Student: An arginine juts from a helix at the site we are studying, on a helix-turn-helix protein from Eubacteriales. The binder is a 94-residue minibinder.

The target is: MIKIHLSKILGEKRMSQAELARITNIRPNTISEIYNELIERINLEHLDKICEVLNCDVADLIEHIPNKRR

The starting design is: SSIAHELNKLLNFEGKSATEINEIINRIGDLIVKARALPPKEIRRVIKDFEKALAKAEKAAKKAKPPPPGPDYMTPEEMVAMAKQDLAELKARA

Computed backbone of the complex, before any changes:
């Protein structure tokens, strides 16, 4: 499965979705879809902007979790 | 007063492009977030200044031409809406 950690990172930085949308110039509906893990396609330019603003790597934001436990 | 002073430096929308207006609104939003560190009494003193600033930004945003085409670009009106959400959170602290 793919896990998106935007909610965790925003919580750690005490940054709201509105603040992130404002700084990245990404529409708030898109930020909400990523935050709630409802998005099926992610724009690579959005990933670049988000990682730049949050000072993180793509791997911090998006994680592949193997489907087999153990 | 330091936040009110910084805010007054930003409030010139005359002759600005939509991009420049968005930059000003972003700076207003940043000051709103910064104000969360103030004591509640000081927050209450600057709320009217923020409301006035965003009302002025909103008037400028309505006059601005749409930004260049692109799905990722917010209009100045959308930027004002985001800054108003930051202000609502600040008001809840007061």
């Amino acid at each position: 499965m793919i896990k998106i950690h935007l909610s965790k990172i925003l919580g750690e930085k005490r940054m709201s979705q509105a603040e992130l949308a404002r700084i990245t110039n990404i529409r708030p509906n898109t930020i909400s879809e990523i935050y709630n893990e409802l998005i099926e396609r992610i724009n690579l330019e959005h990933l670049d902007k988000i990682c730049e603003v949050l000072n993180c790597d793509v791997a911090d934001l998006i994680e592949h979790i193997p489907n087999k436990r153990r | 007063s330091s936040i009110a002073h910084e805010l007054n430096k930003l409030l010139n929308f005359e002759g600005k492009s939509a991009t420049e207006i968005n930059e000003i609104i972003n700076r207003i939003g940043d000051l709103i977030v910064k104000a969360r560190a103030l004591p509640p009494k000081e927050i209450r003193r600057v709320i009217k200044d923020f409301e006035k600033a965003l009302a002025k930004a909103e008037k400028a945003a309505k006059k601005a031409k749409p930004p260049p085409p692109g799905p990722d670009y917010m209009t100045p009106e959308e930027m004002v809406a985001m800054a108003k959400q930051d202000l609502a959170e600040l008001k809840a602290r007061a």

Tutor: Every structure here is computed, and every verdict on binding is a prediction from a modelled interface, not a measurement. We compare each mutant with the template, meaning the best design so far.

Student: The start has no reliable docking position, so no contacts to go by. Would M82V+D86E, in the binder's helix 4, hurt its grip?

Tutor: No, predicted binding improves greatly, and this becomes the template. V82 nestles against target A18, R22 and P28, while E86 lies along A18, E19 and R22, forming a salt bridge with that arginine. A compact hydrophobe and a longer acid plausibly fit better, though this mutant cannot separate them.

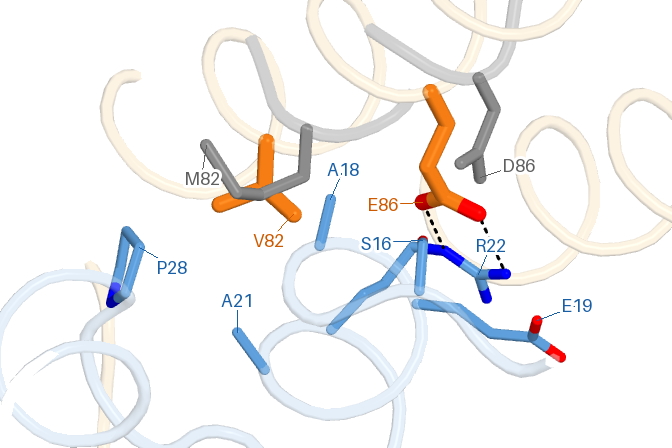
M82V+D86E near target A18, E19, R22 and P28, with old side chains gray, new ones orange and target residues blue. Here and below, any dashes link polar atoms that lie close in one sampled model; a bond that most other predictions lack is treated as absent in the text.

Student: What is your verdict on V82M, undoing the valine beside target A18, R22 and P28: help, hindrance or neither?

Tutor: A predicted hindrance. Methionine touches target A18, A21 and P28 but no longer R22. Despite new contacts elsewhere, the short, branched valine seems to seat the helix better.

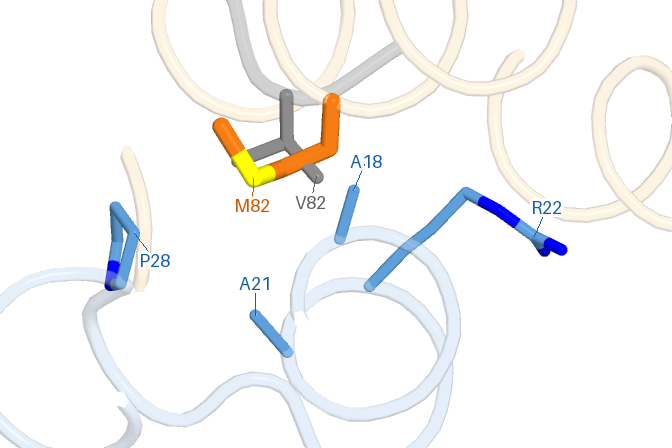
V82M beside target A18, A21, R22 and P28.

Student: In helix 2, binder N26 hydrogen-bonds to target R22 through side chain and backbone, and G29 through its backbone. Imagine N26E+G29V. How would affinity compare?

Tutor: It is predicted to be far lower, with no dependable bound arrangement. Valine may crowd the arginine where glycine leaves room, but either edit could be responsible.

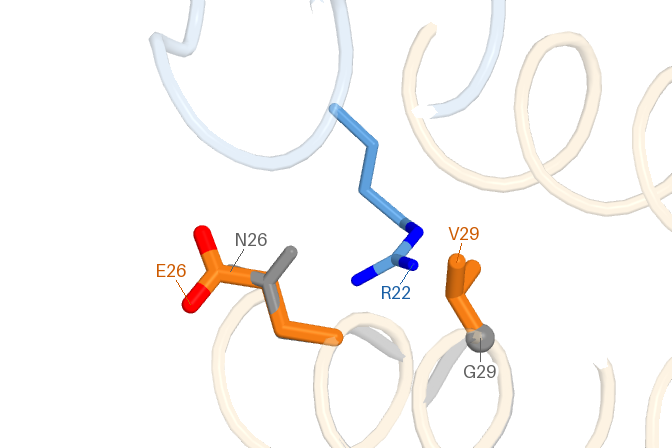
N26E+G29V laid onto the template's pose, with target R22.

Student: Binder E78 forms a salt bridge with target R27, and M79 grazes target R22 and N25. Would E78D+M79Y hurt?

Tutor: Yes, modelled binding weakens greatly. Y79 rests against target R22 and hydrogen-bonds to N25, but D78 hardly reaches R27. The shorter acid's lost bridge is a likely cost, although the bulky tyrosine may share the blame.

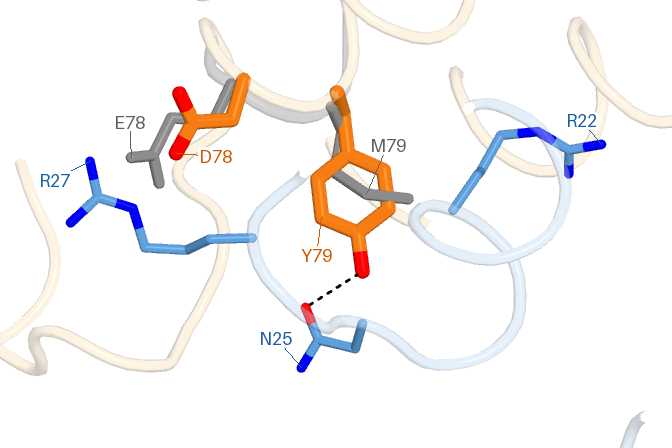
E78D+M79Y with target R22, N25 and R27.

Student: Binder R36 pairs its charge with target E19, and Q85 leans on target A18. Is R36Q+Q85D a help, a hindrance or neither?

Tutor: A hindrance, by prediction. Q36 makes no lasting contact, and D85 only brushes target A18. Either loss could matter.

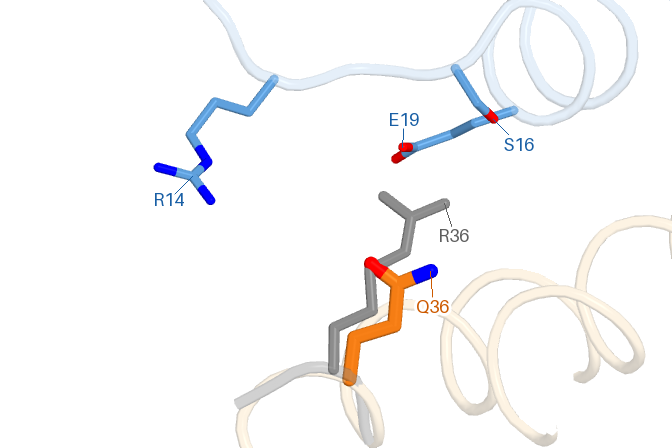
R36Q with target R14, S16 and E19.

Student: Then imagine R36Q alone, changing only the partner of target E19. How does affinity compare?

Tutor: Computed affinity is lower than the template's. Q36 again finds no steady partner, so this edit is costly by itself, probably because a neutral amide cannot replace the salt bridge.

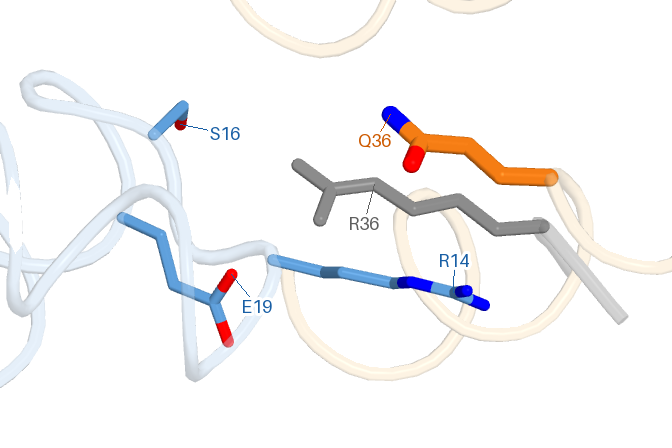
R36Q alone, near target R14, S16 and E19.

Student: Binder V82 and E86 both touch target A18 and R22, with E86 bridging to the arginine. Would V82M+E86K loosen the grip?

Tutor: Yes, severely in the prediction, and the binder finds no convincing placement. V82M alone costs less, which suggests that lysine adds harm by setting a positive charge against target R22.

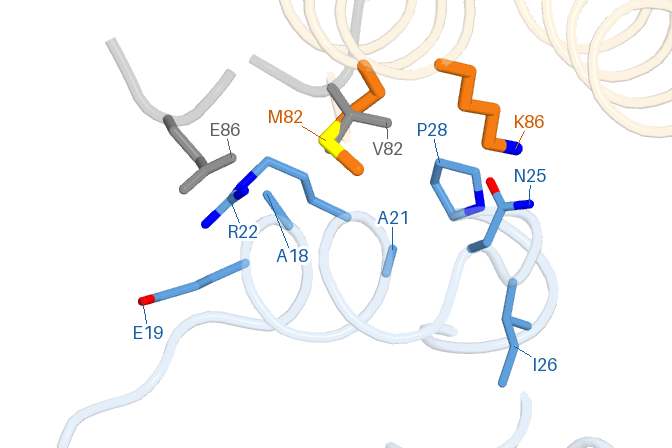
V82M+E86K among target A18, E19, R22 and P28.

Student: What is your verdict on R36E, reversing the charge that pairs with target E19?

Tutor: An expected hindrance. E36 holds no stable contact. An acid could repel target E19, but neutral glutamine also falls short, so the missing positive charge is the simpler explanation.

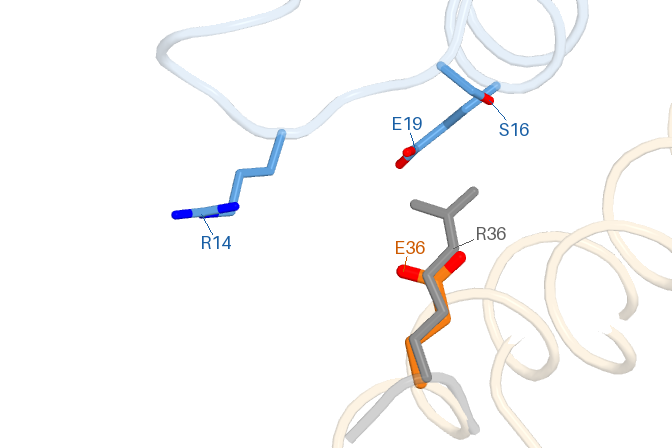
R36E with target R14, S16 and E19.

Student: Binder N26 hydrogen-bonds to target R22, and E86 forms a salt bridge with it. Picture N26S+E86Q. Where does affinity land?

Tutor: Far below the template's, as modelled. S26 keeps the hydrogen bonds, but Q86 offers target R22 a hydrogen bond in place of the bridge, and binder G29 loses its backbone bond to that arginine. I suspect the lost charge, though the edits are not separated here.

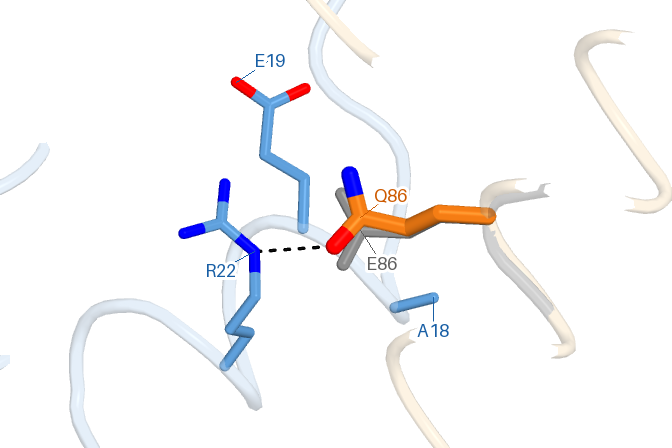
E86Q with target A18, E19 and R22.

Student: Would E78W+M79W hurt, replacing the bridge to target R27 and the light touch on target R22 and N25?

Tutor: Yes, predicted binding drops sharply, and no trustworthy complex emerges. Adjacent tryptophans may be too bulky, and they also remove the acid facing target R27.

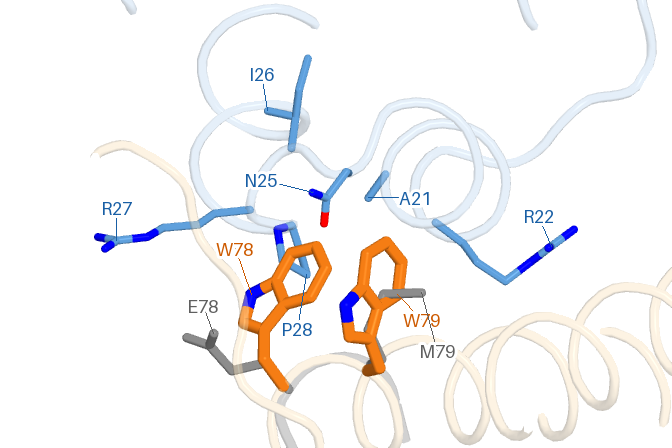
E78W+M79W near target R22, N25, R27 and P28.

Student: N26S+V82M changes a hydrogen-bond partner of target R22 and the valine against it. Help, hindrance or neither?

Tutor: A hindrance in the model. S26 preserves the hydrogen bonds, while M82 again trades target R22 for A21. This resembles V82M alone, hinting that serine is fairly well tolerated and that E86Q drives the larger loss in N26S+E86Q.

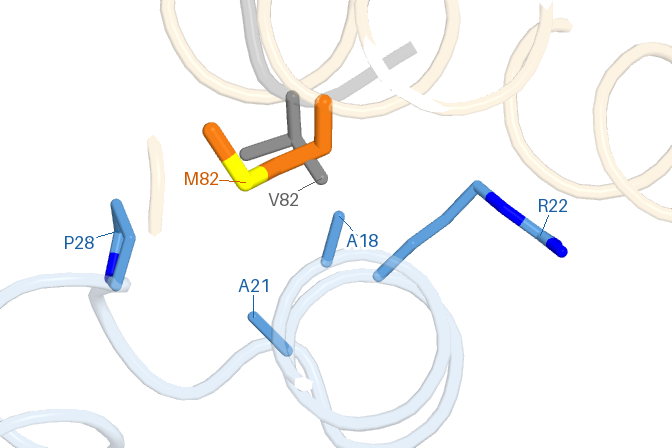
V82M with target A18, A21, R22 and P28.

Student: The binder's loop residue M74 lies across target N25, I26 and R27, with a backbone bond to N25. E78 bridges to that same R27. How would M74Q+E78I compare?

Tutor: Much lower predicted affinity, without a settled binding mode. Making the methionine polar and the acid hydrophobic plausibly spoils both packing and charge pairing on this target loop, in unknown shares.

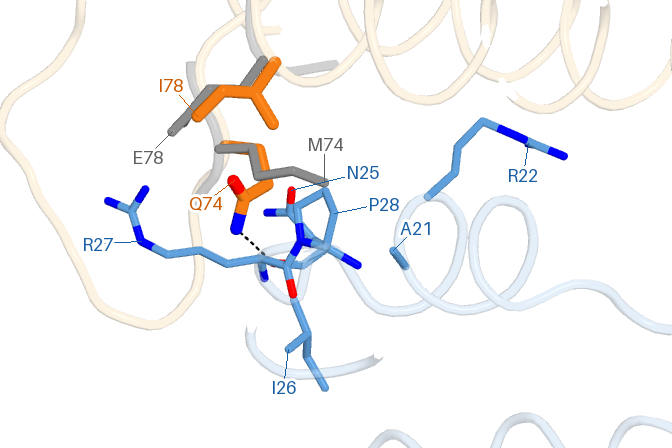
M74Q+E78I near target N25, I26, R27 and P28.

Student: Binder D72 forms a salt bridge with target K49 and a backbone bond to N25, but sits near the target's negative E45. Would D72V hurt?

Tutor: Yes, computed binding is far weaker, and the docking becomes uncertain. In this template, attraction to target K49 may outweigh repulsion from E45, or aspartate may support a loop shape that valine disfavors.

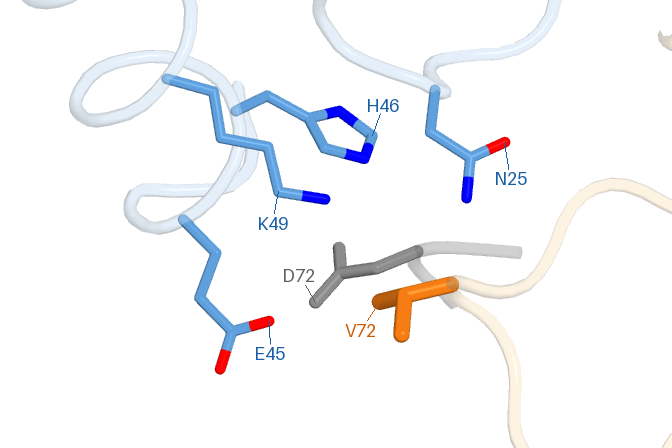
D72V laid onto the template's pose, with target N25, E45, H46 and K49.

Student: Your verdict on N26Q, lengthening the amide that hydrogen-bonds to target R22?

Tutor: A predicted help, and it joins the template. Q26 keeps the existing bonds, adds one to the backbone of target R22, and rests against that residue. The extra methylene apparently supplies the reach.

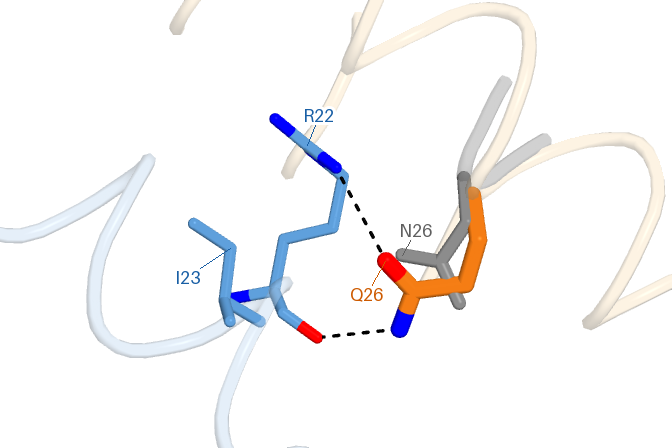
N26Q with target R22 and I23.

Student: Neither H5, in the binder's helix 1, nor T75, in its loop, steadily touches the target. Imagine H5N+T75S. How does affinity compare?

Tutor: It should be roughly unchanged by prediction, so the template stays. Neither new residue engages the target, which probably explains it. Binder D72 gains a hydrogen bond to target H46, without evident benefit.

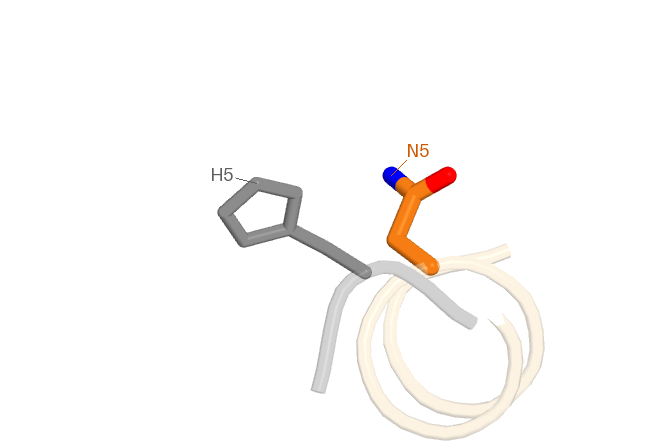
H5N, with no target residue close enough to draw.

Student: In the binder's loop, P66 has no regular target contact, and Y73 bonds to target R27 through its backbone. Would P66G+Y73L hurt?

Tutor: No, modelled binding improves, and both edits enter the template. L73 keeps the backbone bond and adds packing against target N25. That may be the gain, though glycine could also relax the loop without touching the target.

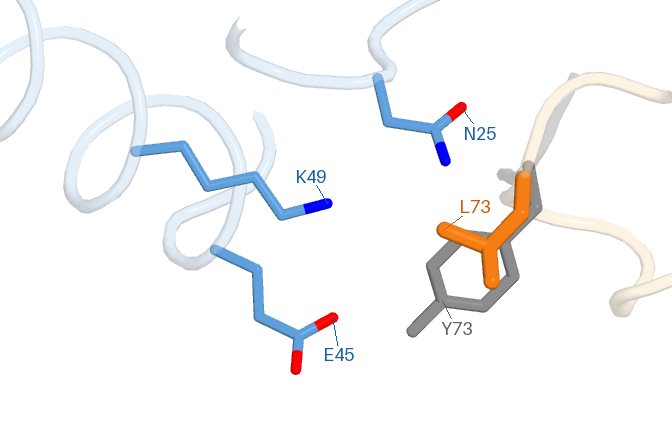
Y73L with target N25, E45 and K49.

Student: Binder Q26 now hydrogen-bonds to both the side chain and backbone of target R22. Is Q26M a help, a hindrance or neither?

Tutor: A computed hindrance. Methionine lies against target R22 and I23 and keeps the bond from its own backbone, but the amide's bonds vanish. Extra packing seems not to repay them.

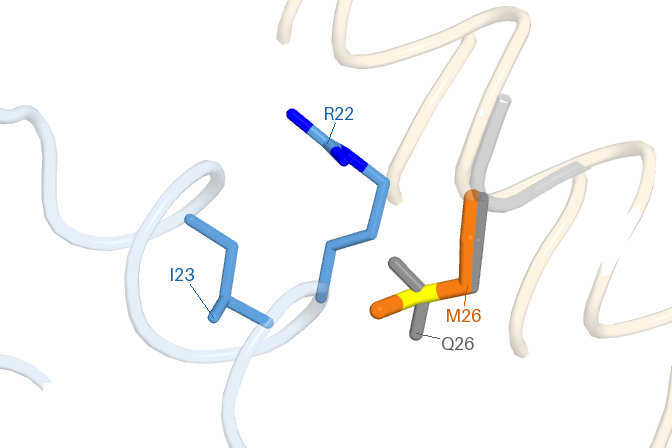
Q26M with target R22 and I23.

Student: Binder E86 touches target A18 and bridges to R22, yet lies close to the like-charged E19. How would E86V compare?

Tutor: Expected affinity is far lower. Valine still meets target A18 and E19 but loses R22. Binder G29 also loses its bond to R22, and binder R36 its bond to the backbone of target R14. The bridge may steady the wider interface.

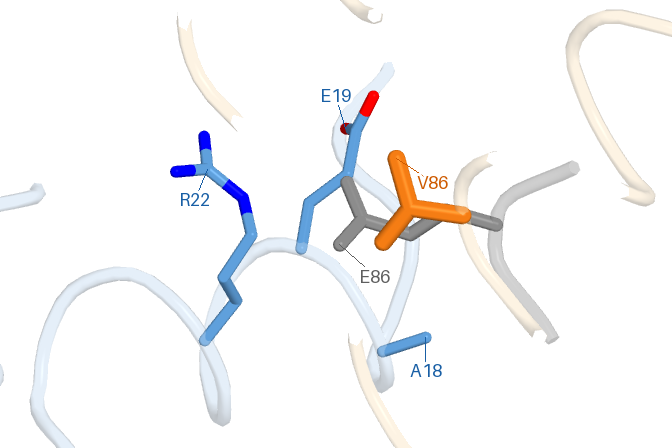
E86V with target A18, E19 and R22.

Student: Would E86S hurt, putting a small polar group in place of that bridge to target R22?

Tutor: Yes, predicted binding falls steeply, leaving no credible placement. Taken with the valine, glutamine and lysine mutants, this suggests that the position needs both reach and negative charge.

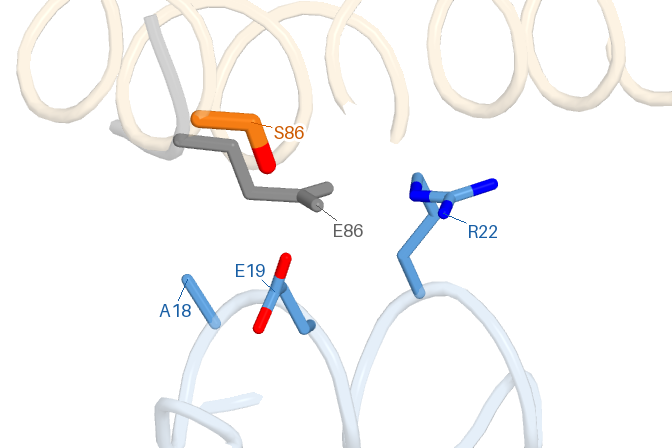
E86S with target A18, E19 and R22.

Student: Which design comes out best overall?

Tutor: The one carrying N26Q+P66G+Y73L+M82V+D86E, which has a confident modelled interface and far better predicted binding than the start.

Its sequence is: SSIAHELNKLLNFEGKSATEINEIIQRIGDLIVKARALPPKEIRRVIKDFEKALAKAEKAAKKAKGPPPGPDLMTPEEMVAVAKQELAELKARA

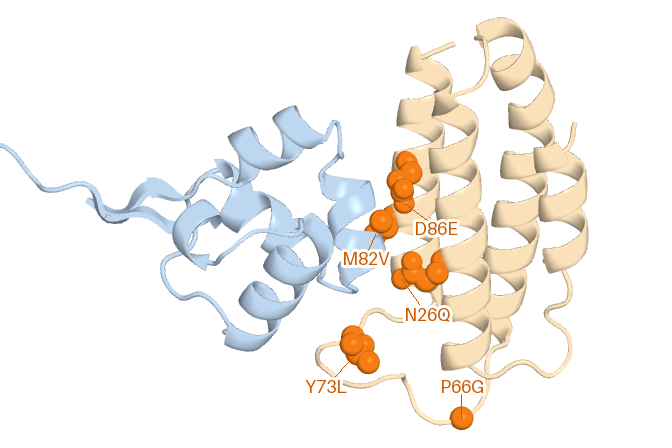
The final complex, with the target pale blue, the binder pale orange and side chains that differ from the start as orange spheres.

Student: So what does this target want from a binder?

Tutor: The predictions favor surrounding target R22. The binder offers it salt bridges from E86 and D30, a long amide at 26, the backbone of G29, and a compact valine at 82 that also meets target A18 and P28. D30 is never varied, so its importance rests on the structure alone.

Around that center, they favor arginine at binder position 36 for target E19, and probably glutamate at 78 for target R27. The binder's L73 and M74 add hydrophobic packing and backbone bonds along target N25 and R27. Aspartate at 72 looks worth keeping, although its bridge to target K49 is absent from the final model, so contacts do not fully explain its value.

The predictions disfavor removing the acid at 86 or the positive charge at 36, methionine at 26 or 82, and valine at 72. Valine at 29 and aromatic bulk at 78 and 79 also look risky, though that evidence comes only from paired edits.